Editing a minibinder against a MaoC family dehydratase

The target was a MaoC family dehydratase from Actinomycetota, possibly a single domain of it, and the starting design was a 71-residue minibinder. Nothing was measured experimentally: all structures and outcomes are computational predictions.

Target sequence: MLELHGIDAIRAAGGRDLGSTPWFTVDQQRIDDFARATDDFEAIHVDAQAARAAGLDSTIAHGLLTLSLGPRFLYELYAVTGVPLALNYGFEKVRFLQPVPVDARVRMSARIAEVRDIEGGVRVTIEQVFEAEGLPGPVCVATAVVAYFENARVAEAASS

Starting design: MSKFIVFVAKEPKNSYEFIKIFAKEYDKDEKDFDVWIWKRDGGYAIYVETDDGEFTAYAYVKDGKLYVYFE

The binder lay across several target strands and neighbouring loops. On its second strand, Trp36 rested against target Lys93, Glu127, Val129, Val141 and Ala142, while Trp38 covered target Ser109, Val129, Glu131 and Pro138. The binder's Asp34, Lys39 and Arg40 formed salt bridges with target Lys93, Asp17 and Glu131, respectively. On its third strand, Tyr47 met target Leu97, Pro138 and Val141, and Glu49 paired with target Lys93 and Arg95. Ser15, in its first helix, hydrogen-bonded to target Glu127. Each variant was made from the best design so far, called the baseline, and compared with it.

The first variant changed the binder by Ser15Glu, Trp36His and Glu49Asp. What followed for predicted binding was severe impairment. It could not be placed reliably, so explanations are inferences from the old contacts. Glu15 would put an acid beside target Glu127, histidine would cover less of the nonpolar surface around target Val129 and Val141, and the shorter Asp49 might not reach target Lys93 and Arg95.

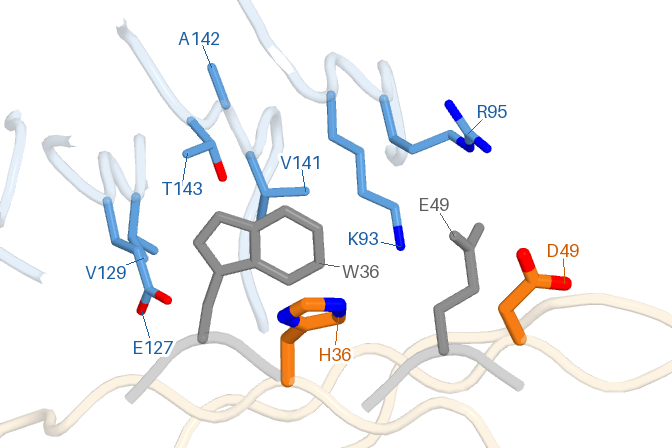
Trp36His and Glu49Asp near target Lys93, Arg95, Val129 and Val141, with old side chains gray, new ones orange and target residues blue. In every panel, a dashed line is a polar contact in that particular model; some don't hold up in repeat predictions, and the text doesn't count them.

With Lys13Arg, Ser15Glu and Glu49Leu, the binder likely ranked far below the baseline. Again no dependable pose emerged. Arginine kept the charge of loop residue 13, which had a backbone hydrogen bond with target Arg111. The possible clash with target Glu127 recurred, however, and leucine could not form Glu49's salt bridges.

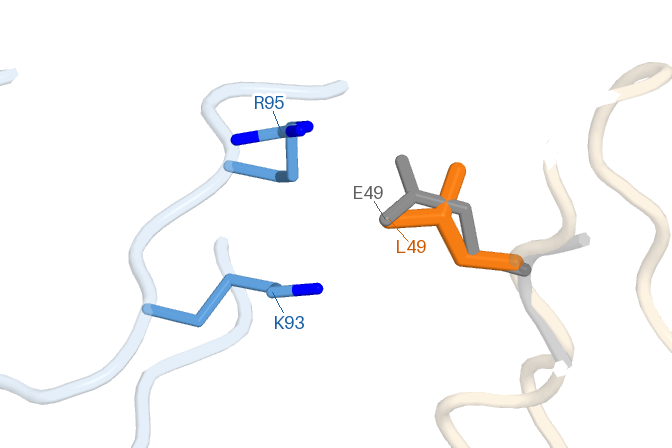
Glu49Leu beside target Lys93 and Arg95.

Swapped into the baseline, Arg40Lys, Gly53Phe and Thr56Leu boosted predicted binding. Lys40 gave up arginine's hydrogen bonds to target Ser20 and Ser109 but kept the salt bridge with target Glu131, still near the like-charged target Arg107. On the fourth strand, Thr56 had only grazed target Pro138, whereas Leu56 settled against target Gly137, a closer nonpolar fit that may have helped. Loop position 53 had no lasting target contact before or after. All three edits were carried forward.

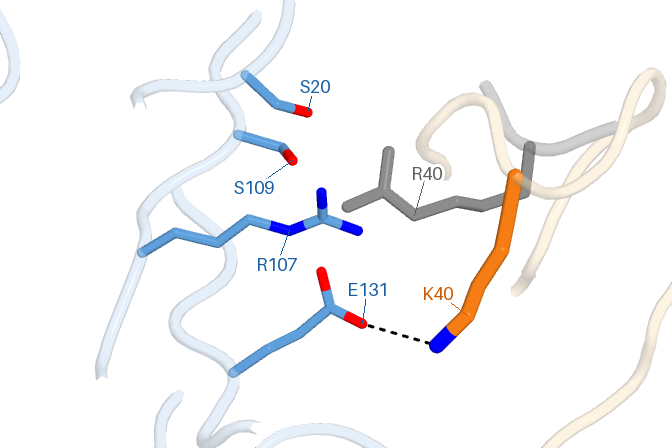
Arg40Lys among target Ser20, Arg107, Ser109 and Glu131.

Next to the baseline, the variant with Asp34Leu, Lys39Leu and Tyr47Phe was predicted to bind far worse. Its placement was uncertain. Leu34 removed a charged partner of target Lys93, a plausible cost. Lys39 had by then only brushed target Asp17, and Phe47 kept the ring that had lain against target Leu97, Pro138 and Val141.

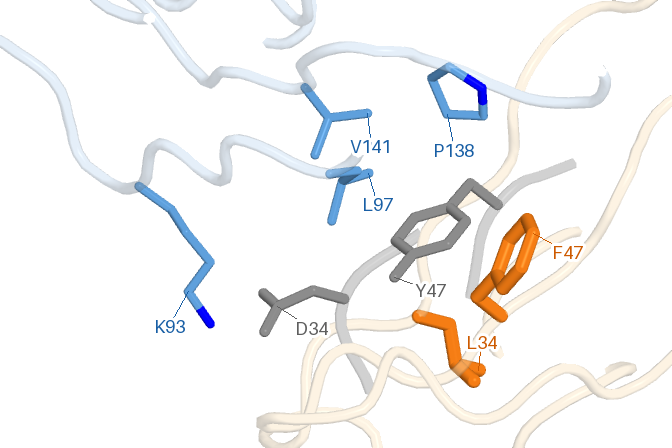
Tyr47Phe and Asp34Leu, overlaid on the earlier pose, near target Lys93, Leu97, Pro138 and Val141.

The edits Lys13Glu, Ser15Lys and Asp34Lys sharply compromised predicted affinity, leaving no trustworthy pose. Lys34 would turn an attraction to target Lys93 into repulsion. Lys15 might in principle complement target Glu127, but could be too long for a site serine had filled. The charge reversal at position 13 was hard to judge, since that contact used the backbone.

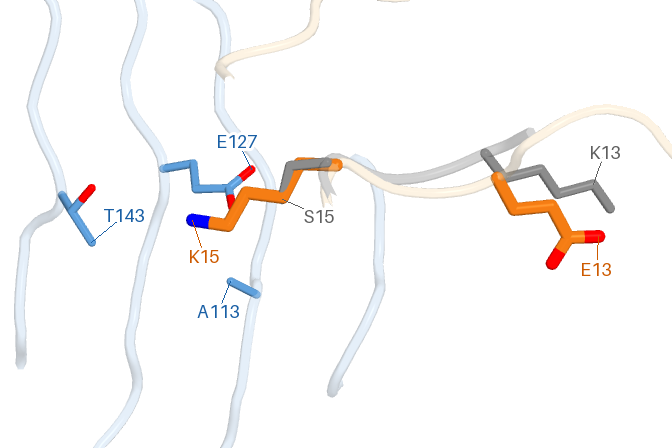
Ser15Lys and Lys13Glu, overlaid on the earlier pose, near target Ala113, Glu127 and Thr143.

The binder was next changed by Asn14Lys, Lys40Ser and Glu49Gly. The result was a large predicted impairment, with no well-defined complex. Serine and glycine could not maintain the salt bridges to target Glu131 and Arg95, and glycine tends to destabilize strands. Lys14 also put a positive charge where asparagine had skimmed target Arg111.

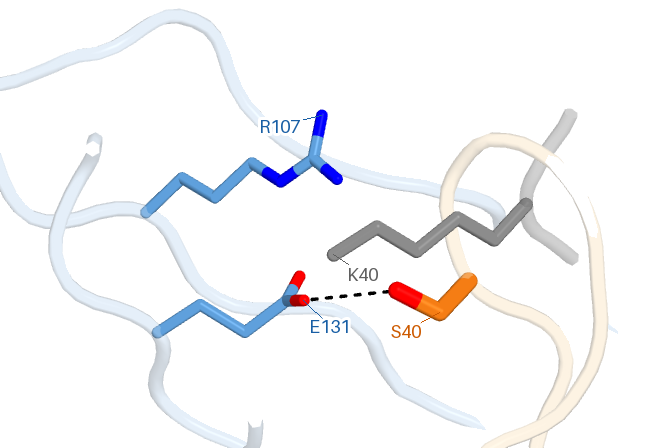
Lys40Ser beside target Arg107 and Glu131.

With Ser15Asp, Trp38Tyr and Glu49Asp, the binder was expected to rank well below the baseline. Its position on the target was unresolved. Tyrosine may not have reproduced Trp38's fit on target Val129 or its hydrogen bond to target Glu131. The variant also repeated two earlier suspects: an acid facing target Glu127 and a shortened partner for target Arg95.

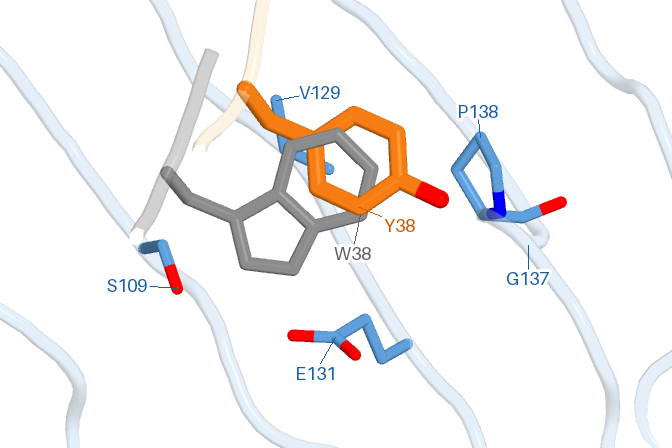
Trp38Tyr near target Ser109, Val129, Glu131 and Pro138.

Introduced into the baseline, Lys13Tyr, Lys40Tyr and Leu56Ala impaired predicted binding. The binder adopted a different pose. Tyr13 lost the backbone hydrogen bond with target Arg111, Tyr40 leaned on target Val129 and Glu131 without lysine's salt bridge, and Ala56 met target Leu97 instead of Gly137. The new contacts apparently did not repay those lost.

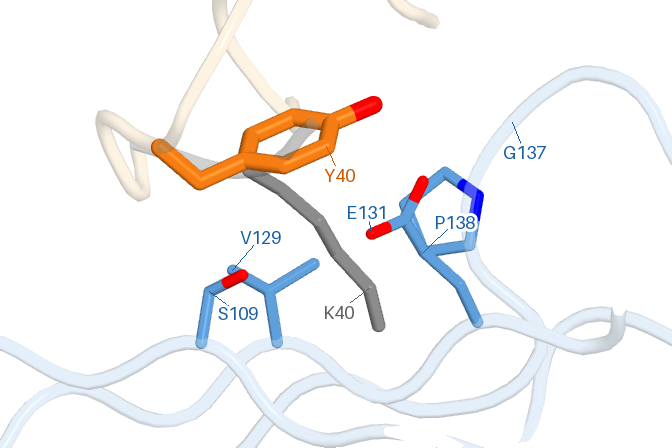
Lys40Tyr, with the old binder overlaid on the new pose, near target Val129 and Glu131.

Compared with the baseline, the variant with Asp34Arg, Tyr47Phe and Glu49Ile bound far worse in the prediction. No convincing arrangement was found. Both acids facing target Lys93 and Arg95 were gone, one replaced by a like charge, which could explain the loss. Whether Tyr47's hydroxyl mattered remained open, because both Phe47 variants also lacked Asp34.

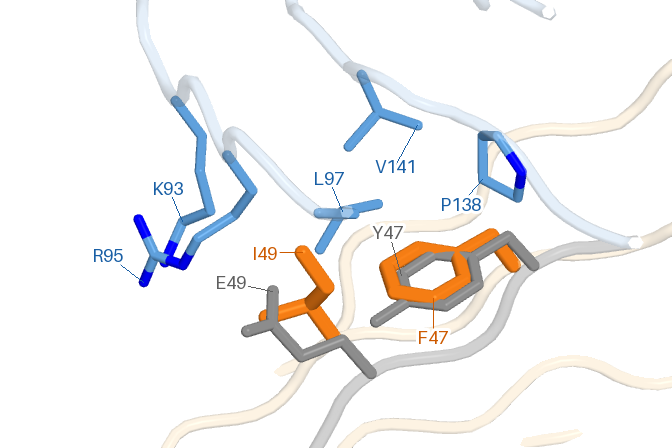
Tyr47Phe and Glu49Ile near target Lys93, Arg95, Leu97 and Val141.

The edits Trp38Tyr, Tyr47Glu and Leu56Pro greatly compromised computed affinity, and the pose was indeterminate. Besides altering the ring over target Val129, they put a charge against the nonpolar target Leu97, Pro138 and Val141. Proline, lacking a backbone NH, may also have disrupted the binder's fourth strand beside target Gly137.

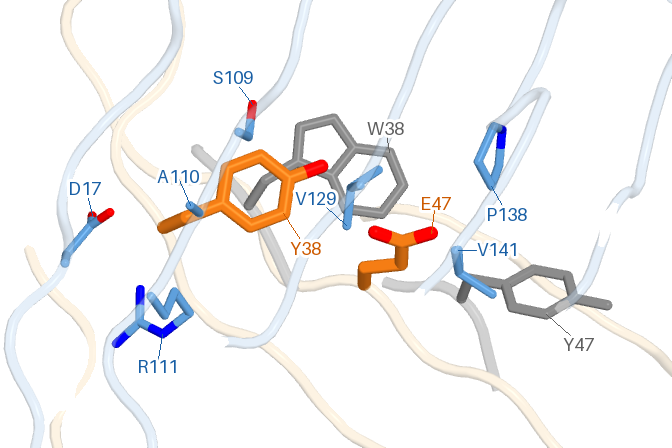
Trp38Tyr and Tyr47Glu, overlaid on the earlier pose, near target Ser109, Val129, Pro138 and Val141.

The binder was then changed by Tyr16Val, Trp38Ala and Ala45Ser. What followed was enhanced predicted binding. Ala38 retained only tryptophan's contact with target Val129. Helix position 16 and strand position 45, previously without steady contacts, now lightly touched the target, Val16 at Arg111 and Ser45 at Glu131, Gly137 and Pro138.

Elsewhere, the binder's Asn14 replaced its Lys13 and Ile37 against target Arg111. Its Lys39 gained a backbone hydrogen bond with target Arg107, and its Lys40 traded the salt bridge with target Glu131 for a hydrogen bond to the backbone of target Leu135. Removing the bulky ring may have let the binder settle differently, though no edit was isolated. All three entered the baseline.

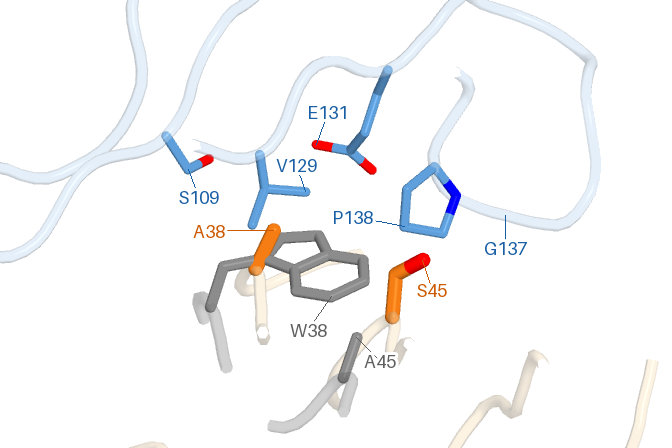
Trp38Ala and Ala45Ser near target Val129, Glu131, Gly137 and Pro138.

With Trp36Ser, Ile37Trp and Glu71Val, the binder likely ranked far beneath the baseline. Ser36 hydrogen-bonded to target Lys93 and touched Val141, but lost tryptophan's broad coverage and its hydrogen bonds to target Ala142 and Thr143. Where isoleucine had grazed target Val129, Trp37 engaged target Arg111, and terminal Val71 stayed on target Pro136. The binder's Asn14, Ser15 and Glu49 lost their links to target Arg111, Glu127 and Lys93, respectively. New contacts from its Ser45 and Leu56 apparently could not compensate.

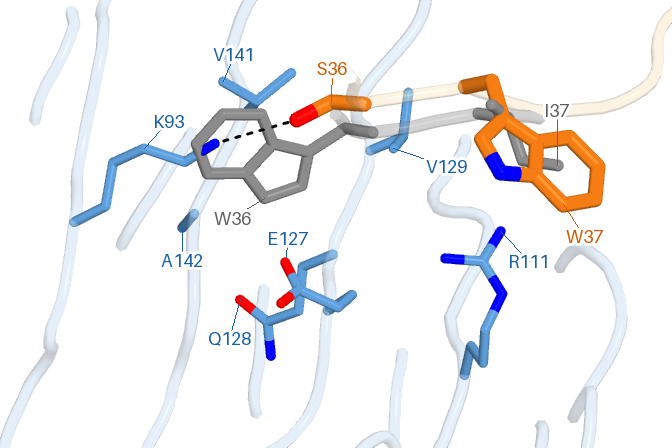
Trp36Ser and Ile37Trp near target Lys93, Arg111, Val129, Val141 and Ala142.

Placed in the baseline, Ser15Glu, Lys39Arg and Glu49Phe severely impaired modelled binding. The pose changed. Glu15 lost serine's hydrogen bonds to target Arg111 and Glu127, and Arg39 merely brushed target Ser20 instead of bonding to target Arg107. Phe49 lay on target Val129 and Val141, away from glutamate's basic partners. The missing polar contacts may have held the earlier alignment.

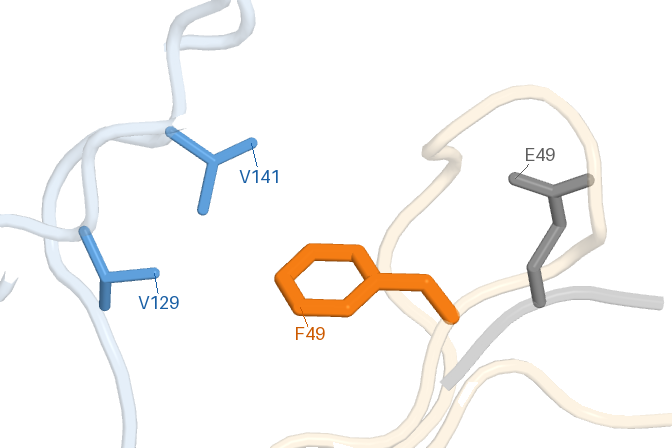
Glu49Phe, with the old binder overlaid on the new pose, beside target Val129 and Val141.

Next to the baseline, the variant with Trp36Tyr, Ala38Thr and Ser45Leu was predicted to bind much worse. Tyr36 kept most of tryptophan's contacts but lost target Val129 and the hydrogen bond to the backbone of target Ala142, which tryptophan's ring NH could supply. Thr38 added contacts with target Ser109 and Glu131, and Leu45 pressed on target Gly137. Yet the binder's Lys39 and Glu71 released target Arg107 and Pro136, so the larger side chains at 38 and 45 may have hindered close seating.

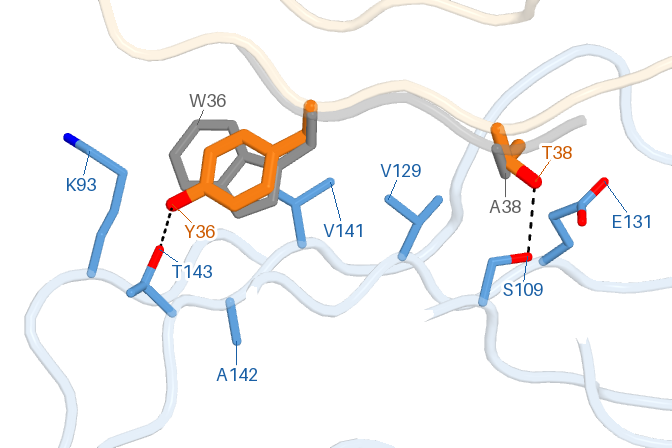
Trp36Tyr and Ala38Thr near target Ser109, Val129, Glu131 and Ala142.

The edits Asn14Met, Ser15Ala and Glu71Asp badly compromised expected affinity, with no reliable placement. Alanine lacked the hydroxyl that had bonded to target Arg111 and Glu127, suggesting that smallness alone was insufficient there. However, Met14 also altered a contact with target Arg111, and Asp71 shortened the side chain on target Pro136.

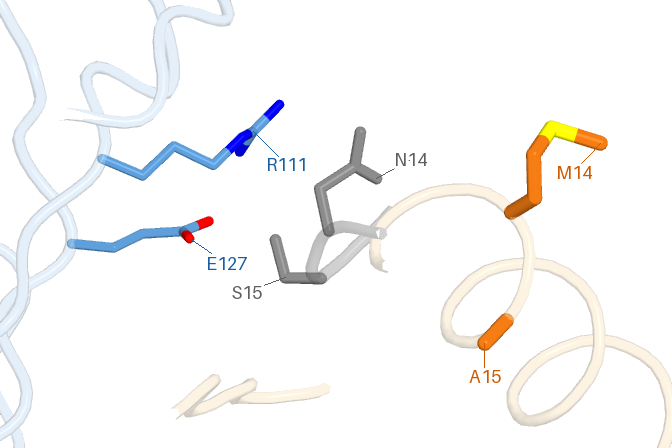
Ser15Ala and Asn14Met, overlaid on the earlier pose, beside target Arg111 and Glu127.

The binder was changed by Phe7Lys, Ile46Met and Lys65Ile. The consequence for predicted binding was enhancement. Positions 7 and 65, on the first and fifth strands, had no steady target contact before or after, and Met46 skimmed target Pro138 as isoleucine had. The contacts did not explain the gain. All three edits were kept.

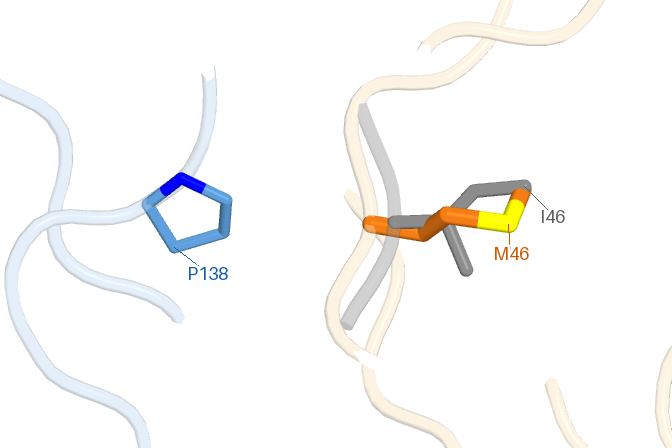
Ile46Met beside target Pro138.

This variant was the best overall, with a confidently modelled interface and far better predicted binding than the start. It carried Phe7Lys, Tyr16Val, Trp38Ala, Arg40Lys, Ala45Ser, Ile46Met, Gly53Phe, Thr56Leu and Lys65Ile.

Final design: MSKFIVKVAKEPKNSVEFIKIFAKEYDKDEKDFDVWIAKKDGGYSMYVETDDFEFLAYAYVKDGILYVYFE

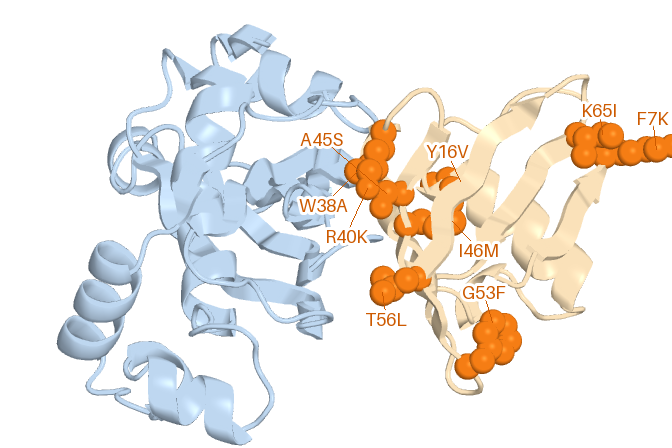
The final complex, with the target pale blue, the binder pale orange and side chains that differ from the start as orange spheres.

Because edits always came in groups, individual preferences remain inferences. The predictions favored tryptophan at binder position 36, covering target Val129 and Val141 and hydrogen-bonding to target Ala142 and Thr143. They favored the acids Asp34 and Glu49 opposite target Lys93 and Arg95, and a small hydroxyl-bearing residue, Ser15, between target Arg111 and Glu127. Support came from the binder's Tyr47 on target Arg95, Leu97 and Val141, its Leu56 on target Gln98 and Pro138, and its Lys39 and Lys40 reaching target Asp17, Arg107 and Leu135. Small residues at binder positions 38 and 45 worked well together. The predictions argued against a charge at binder position 15 or 47, a smaller side chain at 36, proline at 56, loss of the acid at 34, and shortening or neutralizing Glu49.